# Mutating a minibinder against 14 kDa phosphohistidine phosphatase

Our target is 14 kDa phosphohistidine phosphatase: MTAADLPQIPDVDIDSDGVFKYVLIRVHAVPPSGAPAGESKEIVRGYKWAEYHADIYDKVSAEMQKKGYDCECLGGGRISHQSQDKKIHVYGYSMGYGRAQHSISTEKIKARYPDYEVTWADDGY

We start from this 77-residue minibinder: SDDAILDRFEAELDEAFPDDEERRAFLLDEAGDYMKAKNRPSLRIFLERLVESFREAFGDEEELEEIRELFRRAASQ

The two are predicted to dock like this:
């Protein structure tokens, strides 16, 4: 797996409605032996099925590792996704992983949902 | 074990907040979120965040020190 395959990983995958936990993950392309350090990108993942932020990170990082990528969790929070109103709000933090840089997450979400009002706050839980 | 700590914390919460499932569920969820992370922050940092988030969620100031002690006690066994 190479840095050329990174664009095939969706930047954002979140559930369509409700309030749920999310994590911001840095995905590293692992270079061939002896090659320079590989490229990386940040991805947003949030799901209603997750009881804890670790549930999301553990699942996503395992999937990435099978594809030959390494991951690090850059923090988490919550997402409120109101699809009928075309509104997404990103806030809070993970007690175990810390607060994600929600501005990064929001930029990626805006690109995926260009007709939505996407906002963020550093305050909240 | 992490599960044992969470079980003890749940028992402590049942005694401290017997009629308030919403507060118990919040505190237990946040504690589980902390305990399940592999590279989690120190207990001191967690407790500071926990009581701050509780105050923000419920507006209560009177129970913050008790909340710290409940988890500290569960974690020290």
């Amino acid at each position: 797996m190479t840095a050329a395959d990174l664009p095939q990983i969706p930047d954002v995958d979140i559930d369509s409605d409700g309030v749920f936990k999310y994590v911001l993950i840095r995905v590293h392309a692992v270079p061939p032996s002896g090659a320079p350090a590989g490229e990386s990108k940040e991805i947003v993942r949030g799901y209603k099925w997750a009881e804890y932020h670790a549930d999301i990170y553990d699942k996503v990082s395992a999937e990435m590792q099978k594809k030959g990528y390494d991951c690090e969790c850059l923090g988490g929070g919550r997402i409120s996704h109101q699809s009928q109103d075309k509104k997404i709000h990103v806030y809070g933090y993970s007690m175990g992983y810390g607060r994600a840089q929600h501005s990064i997450s929001t930029e990626k979400i805006k690109a995926r949902y260009p007709d939505y009002e996407v906002t963020w706050a550093d305050d909240g839980y | 074990s992490d599960d044992a700590i969470l079980d003890r914390f749940e028992a402590e919460l049942d005694e401290a907040f017997p009629d308030d499932e919403e507060r118990r569920a919040f505190l237990l969820d946040e504690a589980g979120d902390y305990m399940k992370a592999k590279n989690r922050p120190s207990l001191r940092i967690f407790l500071e965040r926990l009581v701050e988030s509780f105050r923000e969620a419920f507006g209560d100031e009177e129970e913050l020190e008790e909340i710290r002690e409940l988890f500290r006690r569960a974690a020290s066994q």

Every structure here is computed rather than measured, as is every verdict on whether binding rises, falls or holds.

## E30Q/A57E

We begin with E30Q/A57E, and computed binding goes up. The starting binder has no reliable placement on the target, but this variant does. Its Q30, on helix 2, hydrogen-bonds to target Y93 and rests against M95, while its E57, on helix 3, meets target Y125. Either mutation could be responsible, and both enter our working design.

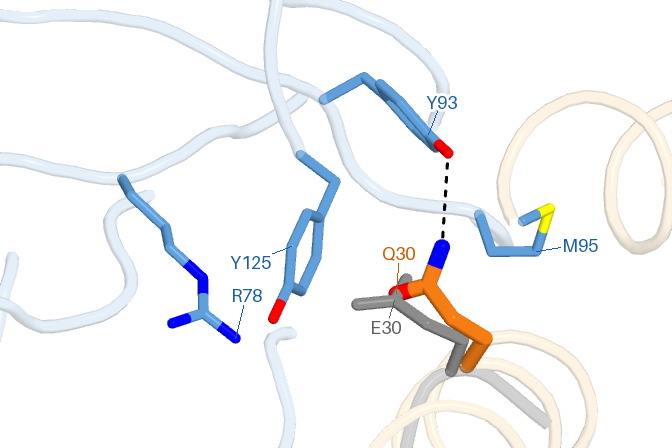
E30Q is shown with the old side chain gray, the new one orange, and target R78, Y93, M95 and Y125 blue. Only one of the repeated predictions is pictured each time, with dashes for its possible hydrogen bonds; a bond that most other predictions lack is treated as absent in the text.

## Y34M/A37Q

With Y34M/A37Q, computed binding goes down sharply. In the working design, Y34 on helix 2 lies against target M95, and the loop residue A37 against target G96 and Y97. The variant no longer docks convincingly, perhaps through losing the ring or crowding the loop, so we keep neither mutation.

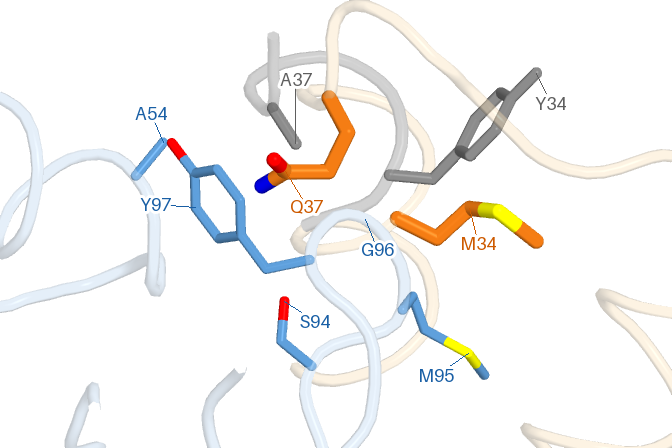
Y34M and A37Q appear with target A54, S94, M95, G96 and Y97.

## L43P

L43P lowers computed binding and is set aside. Neither residue at this helix 3 position holds a contact with the target. Proline lacks the backbone hydrogen that helices rely on, so the cost may lie in the binder's fold.

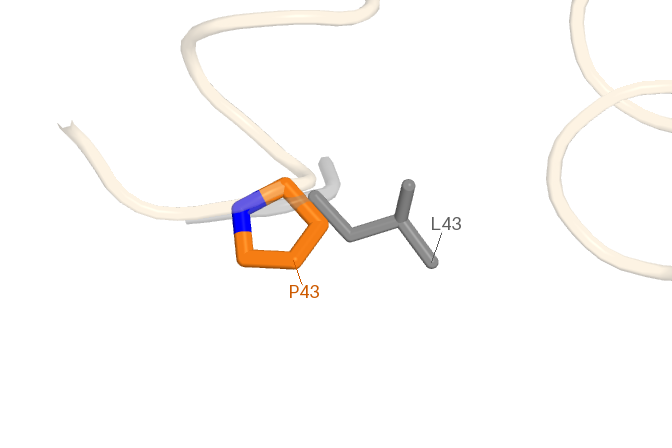
L43P is shown, with no target residue near enough to draw.

## M35L/R44S

Next comes M35L/R44S, and computed binding rises. These positions, on helices 2 and 3, make no lasting contact with the target before or after, so contacts do not explain the gain. Both mutations are carried forward.

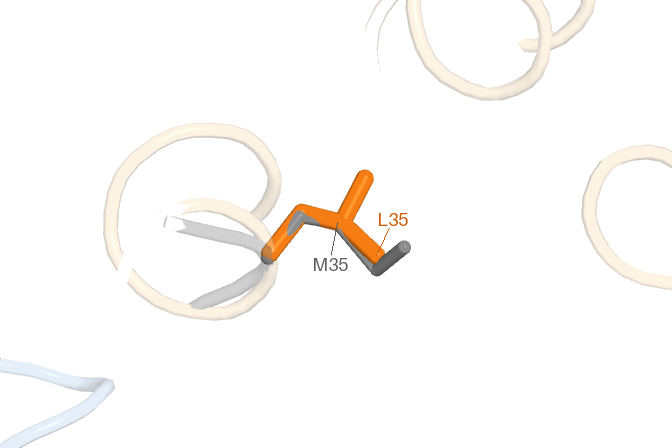
M35L is shown, with no target residue in range.

## D33H

With D33H, computed binding falls steeply. Look at how much D33 does from helix 2: it forms a salt bridge with target K21, hydrogen-bonds to target H53 and S94, and bonds to the target backbone at H53, M95 and G96. Histidine is larger and lacks the negative charge, which probably explains why the variant finds no dependable pose. D33 stays.

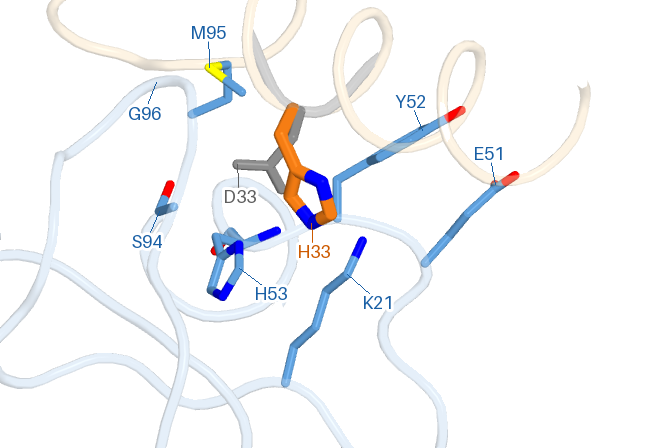
D33H is overlaid on the earlier pose, among target K21, H53, S94, M95 and G96.

## G32T/D33M

G32T/D33M also sends computed binding far down, leaving no credible complex. Binder G32, on helix 2, only grazes target Y52. The cause may be methionine's inability to replace the polar bonds of D33, though this pair cannot establish that. We discard both.

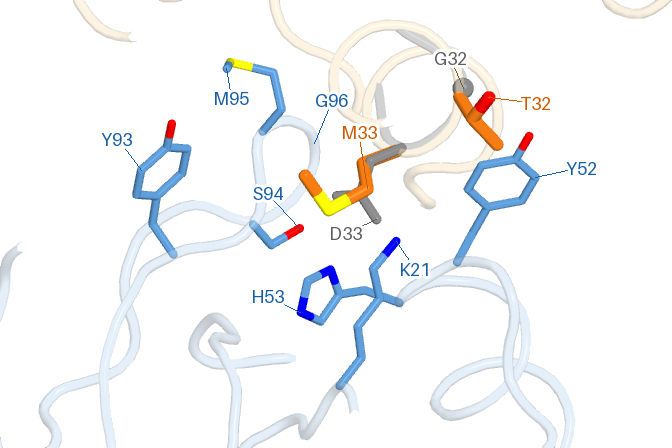
G32T and D33M are overlaid on the earlier pose, near target K21, Y52, H53 and S94.

## G32I/R49L

For G32I/R49L, computed binding goes down a long way. The binder gains contacts: I32 meets target Y52, and L49, on helix 3, touches target Y93 as well as the M95 that R49 touched. Binder D29 and D33 also pick up contacts with target Y52, and D33 with M95.

But D29 loses its salt bridges to target K21 and R78, and Q30 stops packing against target Y93. The added bulk may shift helix 2 at the expense of those charge pairs. The working design stands.

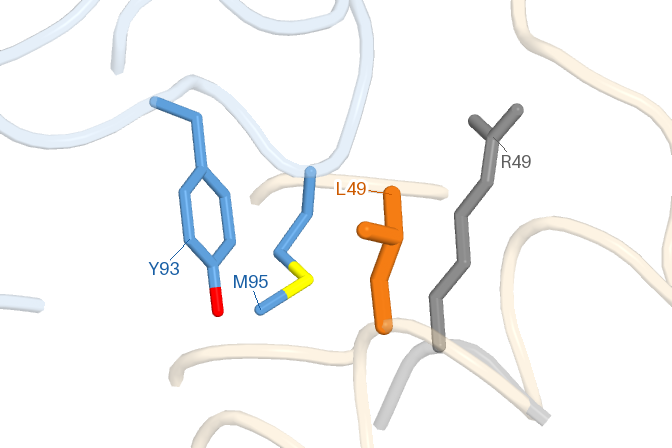
R49L appears beside target Y93 and M95.

## G32L/K36I

G32L/K36I brings a large drop in computed binding, and we leave it behind. Binder K36, on helix 2, normally leans on target Y52, which G32 just brushes, but the variant cannot be placed with confidence. All three larger residues tried at position 32 accompany heavy losses. That suggests limited room, although each comes with a second mutation.

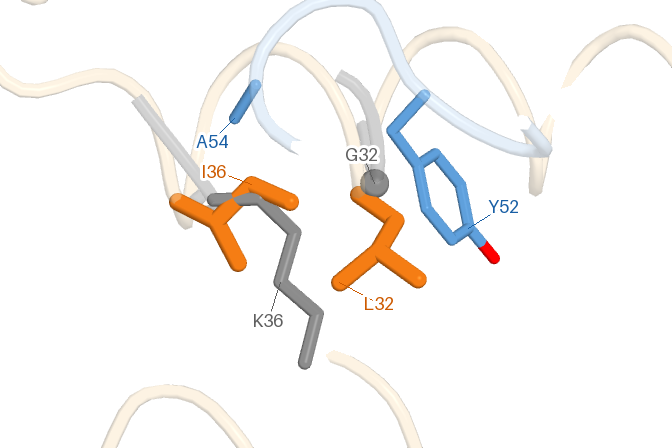
G32L and K36I appear with target Y52 and A54.

## S53A/E63Q

With S53A/E63Q, computed binding holds about level. On helix 3, S53 trades its hydrogen bond to target Y93 for an alanine contact with target Y125, and binder Q30 loses its packing against Y93. Position 63, on helix 4, has no stable target contact either way. The hydrogen bond looks replaceable, but we adopt neither mutation.

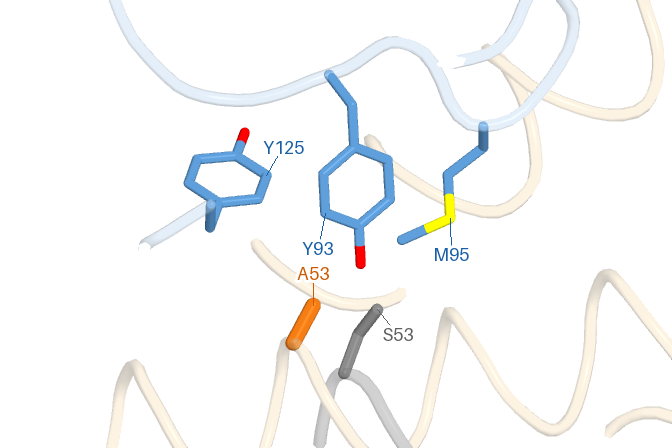
S53A appears with target Y93, M95 and Y125.

## R49N

With R49N, computed binding goes up. Both arginine and asparagine lie against target M95, so the contacts offer no clear reason. A shorter, neutral side chain may simply sit more comfortably beside that methionine. N49 joins the working design.

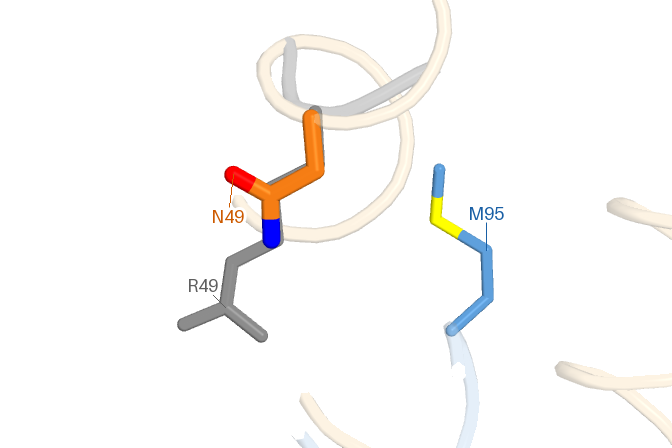
R49N appears beside target M95.

## D29T/Y34G

D29T/Y34G takes computed binding sharply down. On helix 2, threonine cannot keep the salt bridges from D29 to target K21 and R78, and glycine hardly reaches target M95, where Y34 was packed.

The effects spread. Binder D33 loses its bonds to target K21 and S94, and Q30 its hydrogen bond to target Y93. New contacts from D33 to target M95 and from N49 to target Y93 evidently do not compensate. We cannot divide the loss between the mutations, and we keep neither.

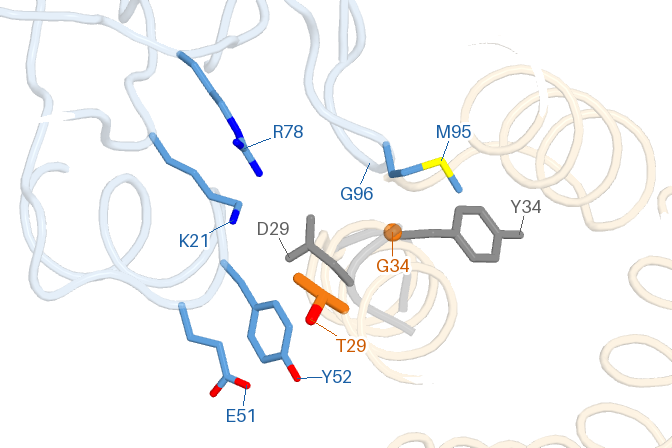
D29T and Y34G appear with target K21, E51, Y52, R78, M95 and G96.

## Y34W/I45V

Y34W/I45V raises computed binding. Tryptophan keeps tyrosine's contact with target M95, while position 45, on helix 3, has no persistent target contact before or after. Binder D33 regains a hydrogen bond to the backbone of target G96, and Q30 loses its own to target Y93. A broader ring plausibly suits methionine, but V45 could contribute through the fold. We take both forward.

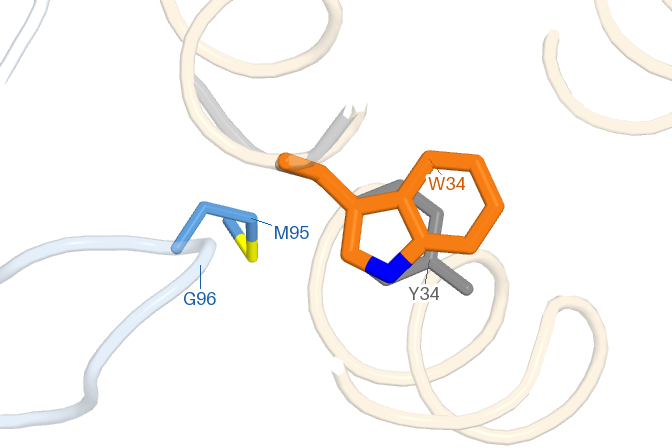
Y34W appears with target M95 and G96.

## F46V

With F46V, computed binding plunges. F46 reaches from helix 3 to target M95, and with valine there is no trustworthy pose. The short branched side chain probably cannot fill the space the ring occupies beside that methionine. We retain F46.

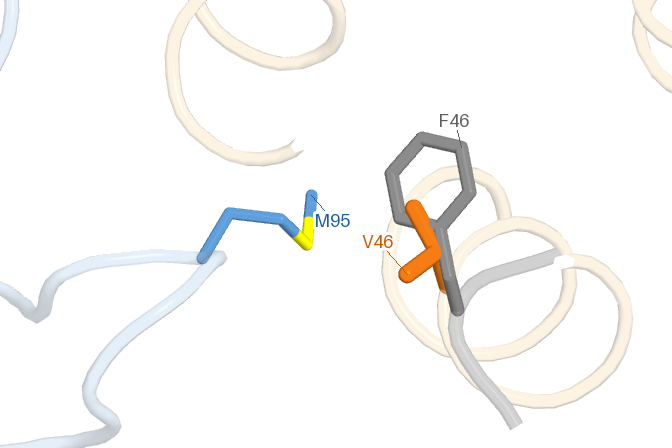
F46V appears beside target M95.

## D33N/E57F

For D33N/E57F, computed binding goes far down, and the docking becomes uncertain. Asparagine has nearly the shape of aspartate but cannot form a salt bridge with target K21, which hints that charge matters. However, phenylalanine also replaces E57 where it meets target Y125, so charge is not isolated. Both are dropped.

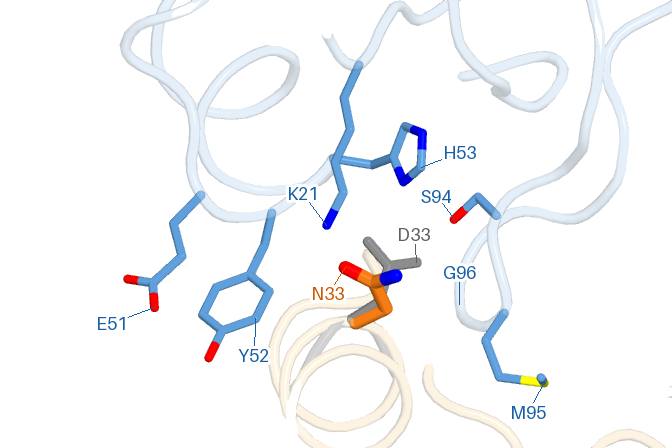
D33N is overlaid on the earlier pose, among target K21, H53, S94, M95 and G96.

## D2S/S53A

D2S/S53A leaves computed binding essentially unchanged. Position 2, on helix 1, does not steadily engage the target in either form. A53 gives up serine's hydrogen bond and only skims target Y93 and M95, while binder Q30 again loses its packing against Y93. These contacts seem dispensable, and the working design remains as it is.

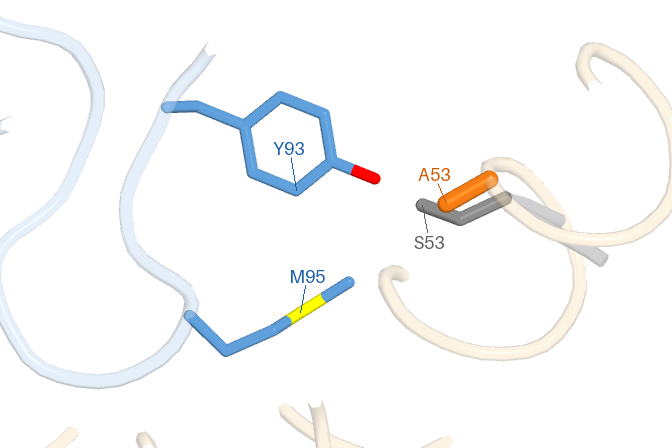
S53A appears with target Y93 and M95.

## L6E/A37K

Under L6E/A37K, computed binding drops heavily, and no convincing pose remains. Binder L6 scarcely touches target Y52, but a charge there could unsettle helix 1. Lysine, like glutamine earlier, may be too long for the place A37 occupies against target G96 and Y97. Neither is kept.

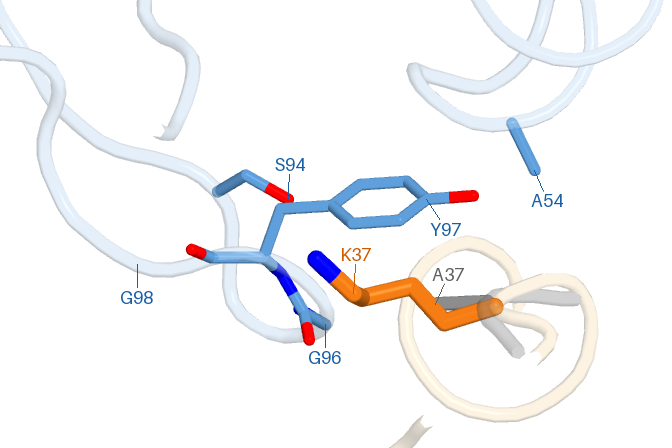
A37K is overlaid on the earlier pose, near target A54, S94, G96, Y97 and G98.

## F26L/S53V

With F26L/S53V, computed binding goes down. L26, on helix 2, still meets target Y125, as F26 does, and V53 swaps serine's hydrogen bond for packing against target Y93 and Y125. Binder F54 also reaches Y125, but Q30 loses its packing against target Y93, and D33 its bond to the backbone of target G96. Since alanine is tolerated at 53, valine's bulk or the missing F26 ring is a likelier cause than the lost hydroxyl. We pass on this pair.

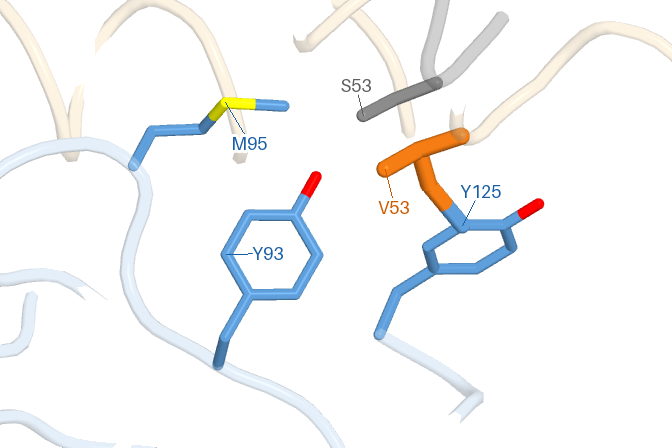
S53V appears with target Y93, M95 and Y125.

## D29Y/D33L

D29Y/D33L drives computed binding far down, and the variant has no reliable placement on the target. Neither tyrosine nor leucine carries a charge to replace the salt bridges from binder D29 to target K21 and R78, or from binder D33 to target K21. Leucine's side chain also cannot make the hydrogen bonds of D33. This polar patch probably suits neither bulky residue, and we keep both aspartates.

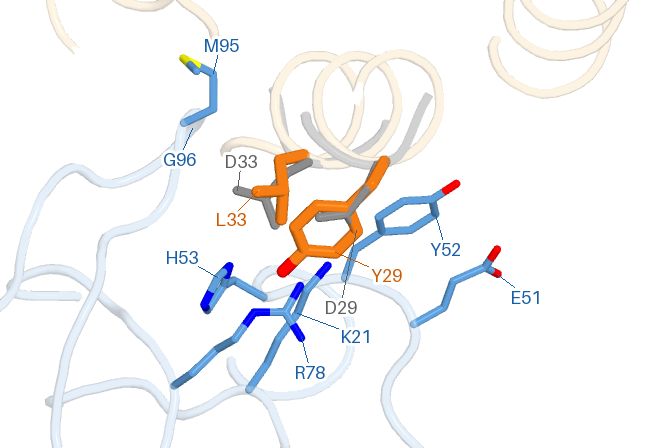
D29Y and D33L are overlaid on the earlier pose, among target K21, Y52, H53, R78, M95 and G96.

## E30Q/Y34W/M35L/R44S/I45V/R49N/A57E

Our best design carries these seven mutations, with a confidently modelled interface and computed binding far above the start.

Its sequence is: SDDAILDRFEAELDEAFPDDEERRAFLLDQAGDWLKAKNRPSLSVFLENLVESFREEFGDEEELEEIRELFRRAASQ

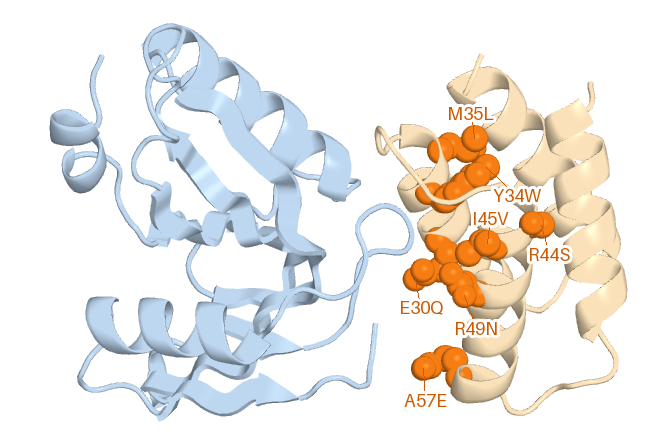
The final complex shows the target pale blue, the binder pale orange, and side chains changed from the start as orange spheres.

So what does this target want? The predictions favor two aspartates on binder helix 2. D33 pairs with target K21 and hydrogen-bonds to target H53 and the S94–G96 loop, while D29 bridges target K21 and R78.

They also favor aromatic rings around target M95, supplied by binder W34 and F46, with neutral Q30 and N49 alongside. Small residues appear preferable at binder positions 32 and 37, though that evidence comes only from paired mutations.

Around this center, binder F26 and E57 meet target Y125, K36 meets target Y52, P41 meets target G96, and K38 forms a salt bridge with target D58. Binder position 53, by target Y93, accepts serine or alanine.

The predictions argue against replacing either aspartate, shrinking the rings beside target M95, or putting proline at binder position 43. They also discourage extra hydrophobic contact when it comes at the cost of the aspartates' salt bridges and hydrogen bonds.